Antibody Fv variants against a bacterial DUF7684 domain-containing protein

The starting design is an antibody Fv that sits on a bacterial DUF7684 domain-containing protein mainly through CDR-H1, H2, L1 and L3. Every structure and binding effect described here is predicted by computation, not measured.

Target: MQRVPTYLHLLPDGELPRWLANGPFRCVVIVQADVSPDWRSKLSAWMVDAGCLYMMAWGSECSRWDDAVDDANLARFDYGEIPEDKFVMTTWHEDASLVEVFWFAKELANHPSVALNDTLLLHVATNASAAEMLAAFENAKD

Starting design: VH: QVQLVQSGAEVKKPGASVKVSCKASGYSFLFYYIHWVRQAPGQGLEWMGYIITNIGFSKYNEKFKGKATMTSDTSASTAYMELSSLRSDDTAVYYCARGYVRSSGIFDYWGQGTTVTVSS VL: DIVMTQSPSTLSASVGDRVTITCKASQSIDDYLAWYQQKPGKAPKLLISDASTLQSGVPSRFSGSGSGTEFTLTISSLQPDDFATYFCQQTYKTPLTFGQGTKLEIK

Predicted complex (target, then binder):
Amino acid sequence: MQRVPTYLHLLPDGELPRWLANGPFRCVVIVQADVSPDWRSKLSAWMVDAGCLYMMAWGSECSRWDDAVDDANLARFDYGEIPEDKFVMTTWHEDASLVEVFWFAKELANHPSVALNDTLLLHVATNASAAEMLAAFENAKD
Amino acid sequence: QVQLVQSGAEVKKPGASVKVSCKASGYSFLFYYIHWVRQAPGQGLEWMGYIITNIGFSKYNEKFKGKATMTSDTSASTAYMELSSLRSDDTAVYYCARGYVRSSGIFDYWGQGTTVTVSS
Amino acid sequence: DIVMTQSPSTLSASVGDRVTITCKASQSIDDYLAWYQQKPGKAPKLLISDASTLQSGVPSRFSGSGSGTEFTLTISSLQPDDFATYFCQQTYKTPLTFGQGTKLEIK
């Protein structure tokens, strides 16, 4: 059963979230602004520390967001072996619409070892668009 | 020890198809993409695409869409690539490779290669 | 697609020589570049990731440098085991692309 996702809006290079998940979650990172590499690294570390186990990147430089989360995951284990229940799955979605990414999040983004029931929509942009994002997520189909 | 073991060499006639296997061991197969790379005789390396092993999602180099089909069998820790409607210019060595980081395009482990020869 | 151009295509050198191979990208790829070594009949072997990070078990005589559009692979003192073909590869975006290769031959 799909639960209603949590929507968080972040200003580029702004304050990191203070939100605390109750258990592991999926994250769709929606990047509609340029950010500094340092801030990208800090937000990626925050996602790993907050309990994200599946991150889907879309938007500006999405492959670099994928790499930043992978690096944050490795760093937590001193670049050694990551336990399966702590291994963060990542994808980046070049040349896809946001609706296609939301469909991927709802139907395909399964962790091999951990059931994920909660989704975070993490929107990096100058302006929030919660109602539009939540409606697009609810209505996304293949 | 991480190891990718591919199926043996194939000789095919034009118009046939071939399915190459890549069996993974020594790591958690479902956490890593498998990429496919070809090398025609005397030529360089050409990326064909990847498969996300745990969900079966594939992304193809546009050049190989309709030619190649990538699948995985999660219970056997094995990835497959099928080439259809073979032509003589499909003659090549085909490699499977594991990404350095699960989602990166850097290949830290490679299969031994599978030679596919298409002759009339 | 990002085109990767290697030079030279063939390089003749002697044991003990310092060797440099160049790779150029058709657009900036930051440091998203890997180097591979391939011996005849064998799969490629990863030498360097992220333009300059030497892989575990690769001899320290290998080094990589560069960012943006121009990259180099250097072998500081060539050994008999180093005669092979070398490929650069961009990892910046799909389709992933390789340089055409540089064949390093004994002089």

Numbering is sequential along each chain. Binder residues are labelled heavy or light, and unlabelled residues belong to the target.

Heavy F31 lies among E84, F87, M89, H111 and P112, while heavy I55 and heavy F57 cover F104. Heavy Y33 and heavy N54 hydrogen-bond to the backbone of T90 and N110, respectively. Salt bridges join heavy K59 to E94 and light D30 to R64.

The first mutant, heavy L30F/I55V with light T94S, underperforms the start by a wide margin in silico. Originally, heavy L30 rests on P112, heavy I55 meets F104 and L108, and light T94 hydrogen-bonds to E94. The mutant cannot be placed reliably on the target, so contacts cannot say which edit is responsible.

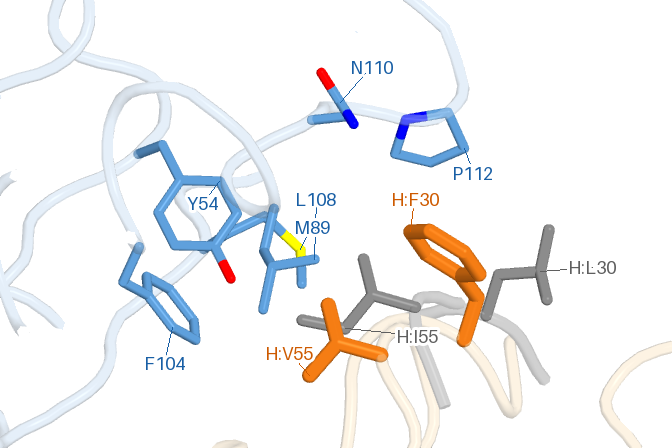
Heavy L30F/I55V near target F104, L108 and P112, with old side chains gray, new ones orange and target residues blue. Only one of the repeated predictions is pictured each time, with dashes for its possible hydrogen bonds; a bond that most other predictions lack is treated as absent in the text.

Heavy R102S with light K93S/T94S underperforms the start. Heavy S102 gains contact with F87, light S93 gives up the lysine's faint touch on E94, and light S94 keeps the hydrogen bond to E94. Removing two positive charges near an acidic surface may be the cost, though neither change is isolated.

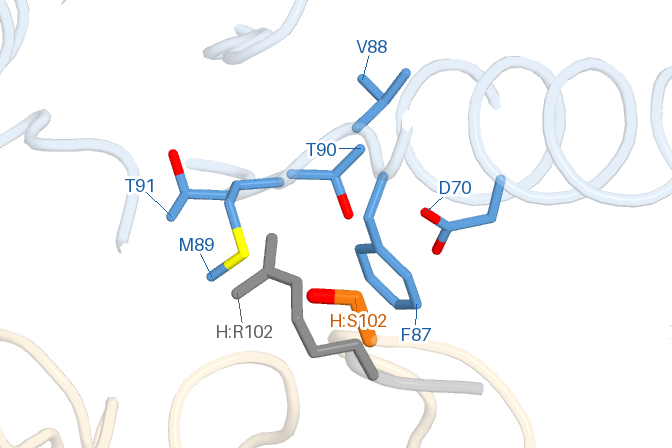
Heavy R102S near target D70, F87 and M89.

Heavy V101F/G105R greatly outperforms the start and becomes the best design so far. Heavy F101 leans on L74, which the valine only grazed. Where glycine had no lasting contact, heavy R105 lies against S63 and W92 and forms a salt bridge with D67. Heavy Y33 and heavy Y50 also reach W92, and heavy R102 pairs with D71. Filling space and complementing the acidic helix probably both help, but this mutant cannot divide the credit.

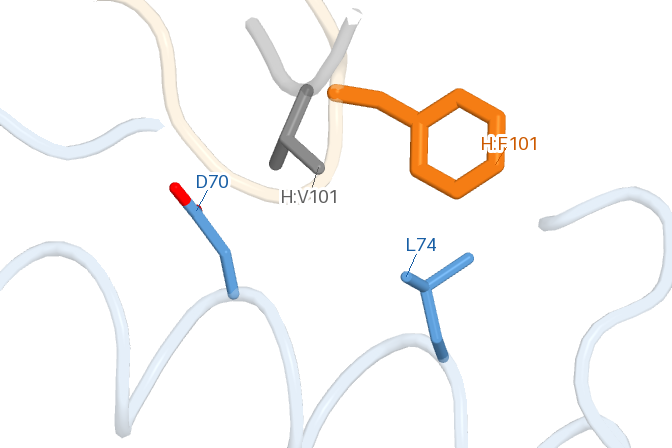
Heavy V101F beside target D70 and L74.

Adding light Y92D outperforms that design in silico, and the edit is carried forward. The backbone hydrogen bond to S63 survives, and the aspartate adds a salt bridge with R64, while heavy S104 comes against W92. An acid appears to suit this basic spot on an otherwise acidic helix.

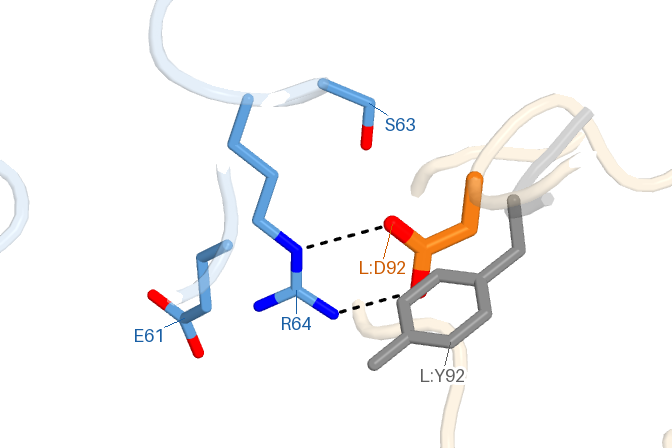
Light Y92D with target E61, S63 and R64.

Heavy F31L/I55A with light D30G performs on a par with the best design so far and is not kept. Heavy L31 retains the phenylalanine's partners except H111, heavy A55 holds F104 but loses L108, and light G30 forfeits the R64 salt bridge. Heavy I52 now meets F104, and heavy N54 shifts from N110 and P112 to target Y54, which may offset those losses.

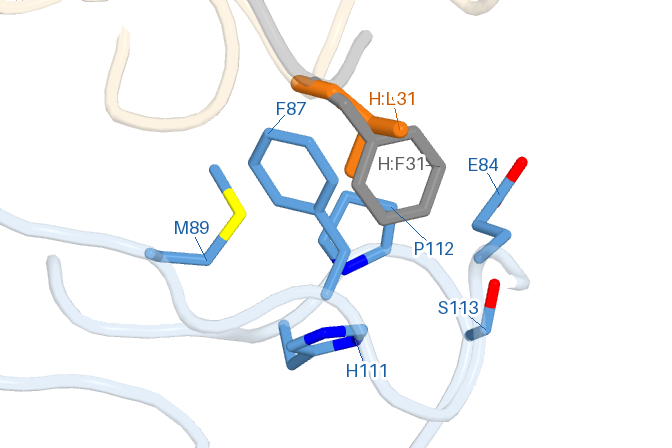
Heavy F31L among target E84, F87, M89, H111 and P112.

Light K93Y makes no appreciable difference and is left behind. The lysine only brushes E94, and the tyrosine skims E61, R64 and E94, consistent with a peripheral position.

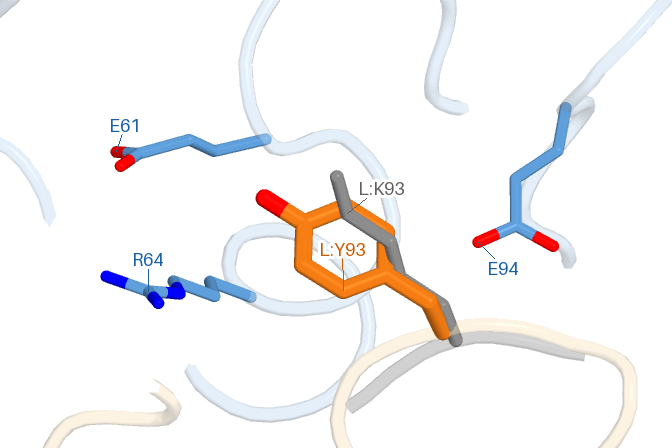
Light K93Y near target E61, R64 and E94.

With heavy Y100S, the mutant ties with the best design so far, which stays unchanged. Neither side chain at this CDR-H3 position engages the target consistently.

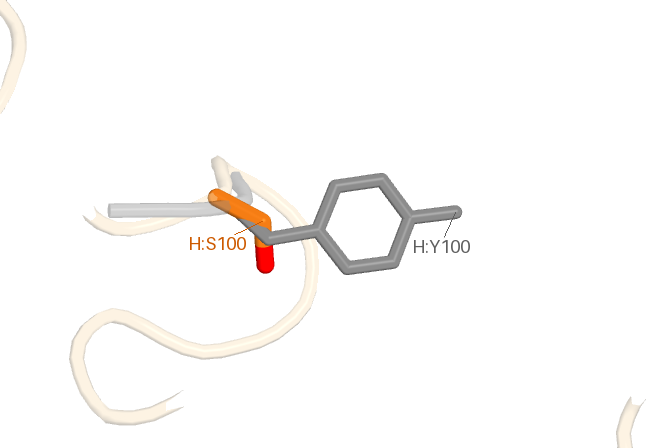
Heavy Y100S, with no target residue close enough to draw.

Heavy S103K with light D92Y underperforms in silico. Heavy K103 still touches D67 but lacks the serine's hydrogen bond and forms no salt bridge in return. Light Y92 trades the charge pair with R64 for simple packing, and heavy S104 leaves W92. Undoing the earlier light-chain gain could account for the drop, so the lysine's own effect is uncertain.

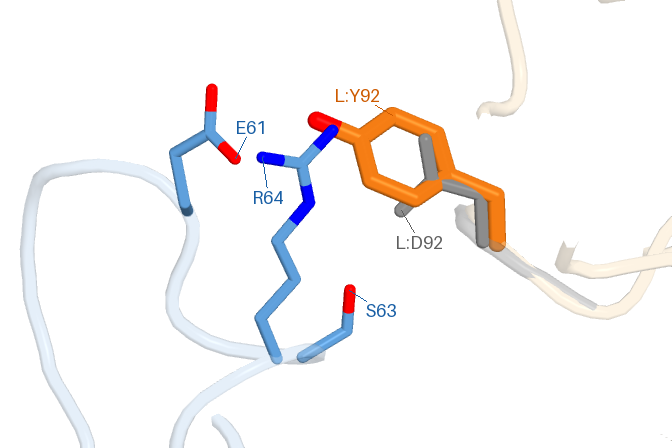
Light D92Y with target E61, S63 and R64.

Heavy Y32F comes out about level and is not adopted. Either ring rests against F87, suggesting that the hydroxyl is dispensable. A new salt bridge from heavy K59 to D95 brings no evident benefit.

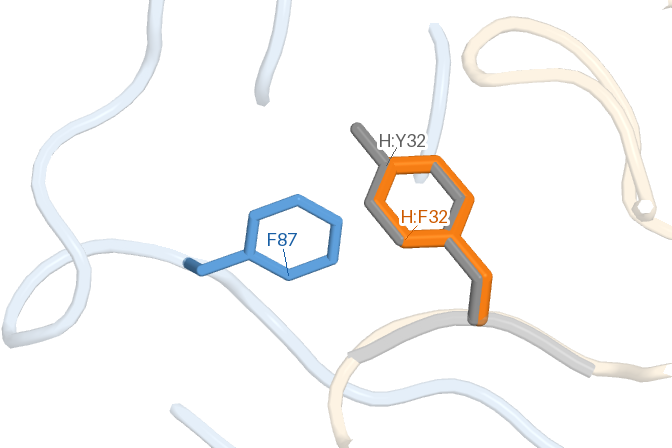
Heavy Y32F beside target F87.

The heavy N54L/I55Y mutant underperforms severely. Heavy L54 stays on P112 but cannot make the asparagine's hydrogen bond to the N110 backbone. Heavy Y55 keeps F104 and L108 and adds hydrogen bonds to target Y54 and the backbone of L108 and N110. These richer contacts do not explain the result, although the lost amide or crowding by the ring might.

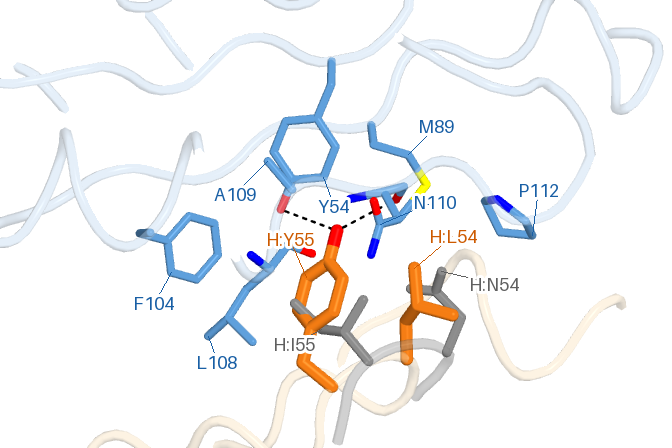
Heavy N54L/I55Y near target Y54, F104, L108, N110 and P112.

Heavy F101Y with light Y32R roughly matches the best design so far without replacing it. Heavy Y101 keeps L74, I82 and F87 but loses D70 and N73. Light R32 turns the tyrosine's contact with D67 into a salt bridge, yet brings positive charge close to R40 and R64. Attraction and repulsion may cancel.

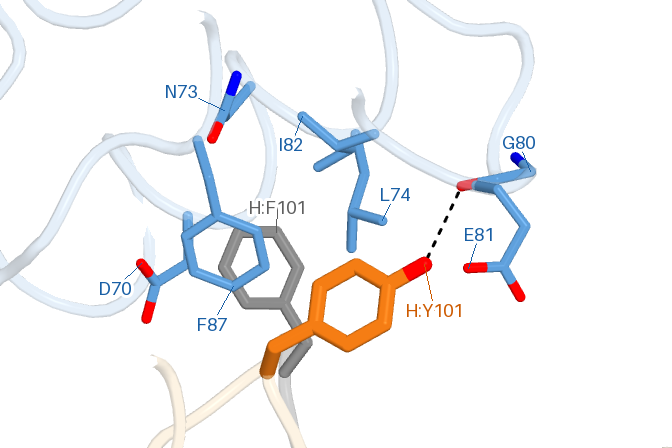
Heavy F101Y among target D70, N73, L74, I82 and F87.

Heavy T53P/Y100S/F101V outperforms the best design so far in silico and takes its place. Heavy positions 53 and 100 have no stable target contact before or after. Heavy V101 retains only L74 and F87 of the phenylalanine's partners, and heavy R102 leaves L74, so contacts do not account for the gain. Proline may favorably shape CDR-H2, but it is never tested alone. Since valine returns here, heavy G105R looks the likelier source of the earlier large improvement.

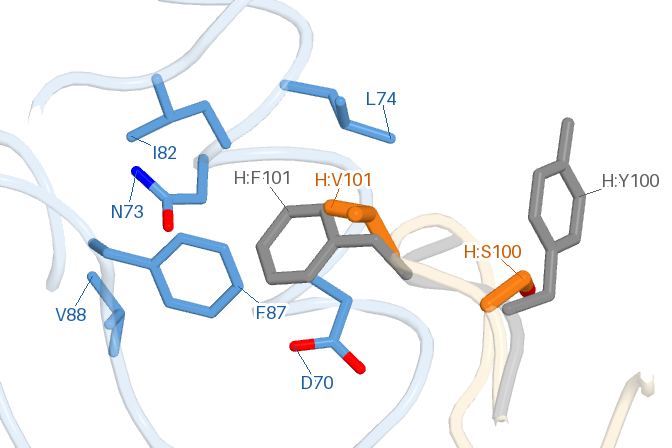
Heavy Y100S/F101V with target D70, L74, I82 and F87.

Heavy R102H/R105H with light D92Y underperforms this new design by a large margin. Heavy H102 loses the hydrogen bond to the D67 backbone. Heavy H105 stays against S63 and W92 but gives up the S63 backbone hydrogen bond and the salt bridges with D66 and D67, as expected of a shorter, mostly neutral side chain. Light Y92 loses the R64 salt bridge. The combined loss of polar pairing probably explains the fall.

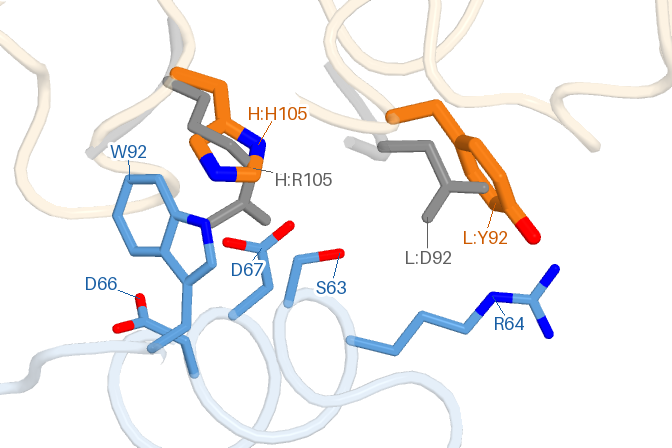
Heavy R105H and light D92Y with target S63, R64, D66, D67 and W92.

Heavy Y33W/R105M also underperforms heavily in silico. Heavy W33 touches T91 and W92 but lacks the tyrosine's hydrogen bond to the T90 backbone. Heavy M105 keeps only W92, which heavy Y50 and heavy S104 both leave. New contacts from heavy R102 to D71 and L74 do not make up the difference. Nonpolar bulk seems a poor substitute for the lost polar bonds, though either edit could be responsible.

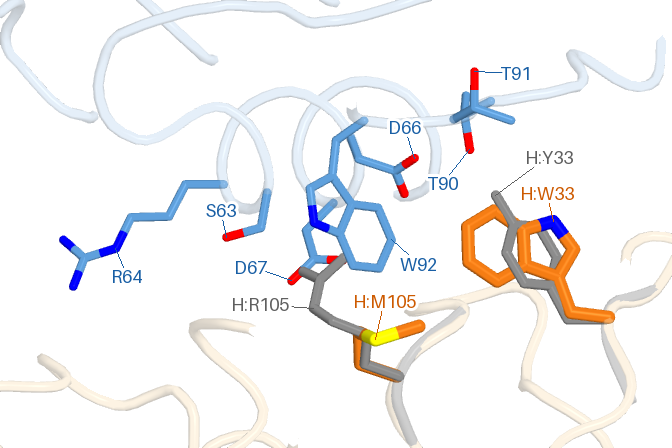
Heavy Y33W/R105M with target D66, D67, T90, T91 and W92.

The best design overall carries heavy T53P/Y100S/G105R and light Y92D. It far outperforms the start in silico, and its interface is predicted with confidence.

Final design: VH: QVQLVQSGAEVKKPGASVKVSCKASGYSFLFYYIHWVRQAPGQGLEWMGYIIPNIGFSKYNEKFKGKATMTSDTSASTAYMELSSLRSDDTAVYYCARGSVRSSRIFDYWGQGTTVTVSS VL: DIVMTQSPSTLSASVGDRVTITCKASQSIDDYLAWYQQKPGKAPKLLISDASTLQSGVPSRFSGSGSGTEFTLTISSLQPDDFATYFCQQTDKTPLTFGQGTKLEIK

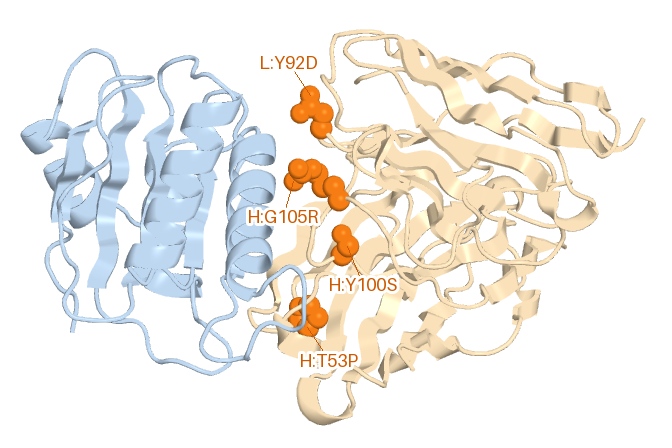
The final complex, with the target pale blue, the binder pale orange and side chains that differ from the start as orange spheres.

The predictions favor a binder that matches both kinds of charge on the target helix: arginine at heavy 105 to bridge D66 and D67 while lying on W92, and aspartate at light 92 for R64. Only the aspartate's benefit is shown by a single edit. They also favor keeping the hydrogen bonds from heavy Y33 to T90, heavy N54 to N110, and heavy R102 and heavy S103 to D67, although that evidence comes from combined edits.

Nonpolar side chains at heavy 31, 55 and 101 cover the patches around F87, F104 and L74, with no sign that larger is better. Heavy 32, heavy 100 and light 93 tolerate the single edits tried. The predictions argue against combinations that strip arginine from CDR-H3, return tyrosine to light 92, enlarge heavy 54 and 55 together, or join heavy L30F/I55V with light T94S.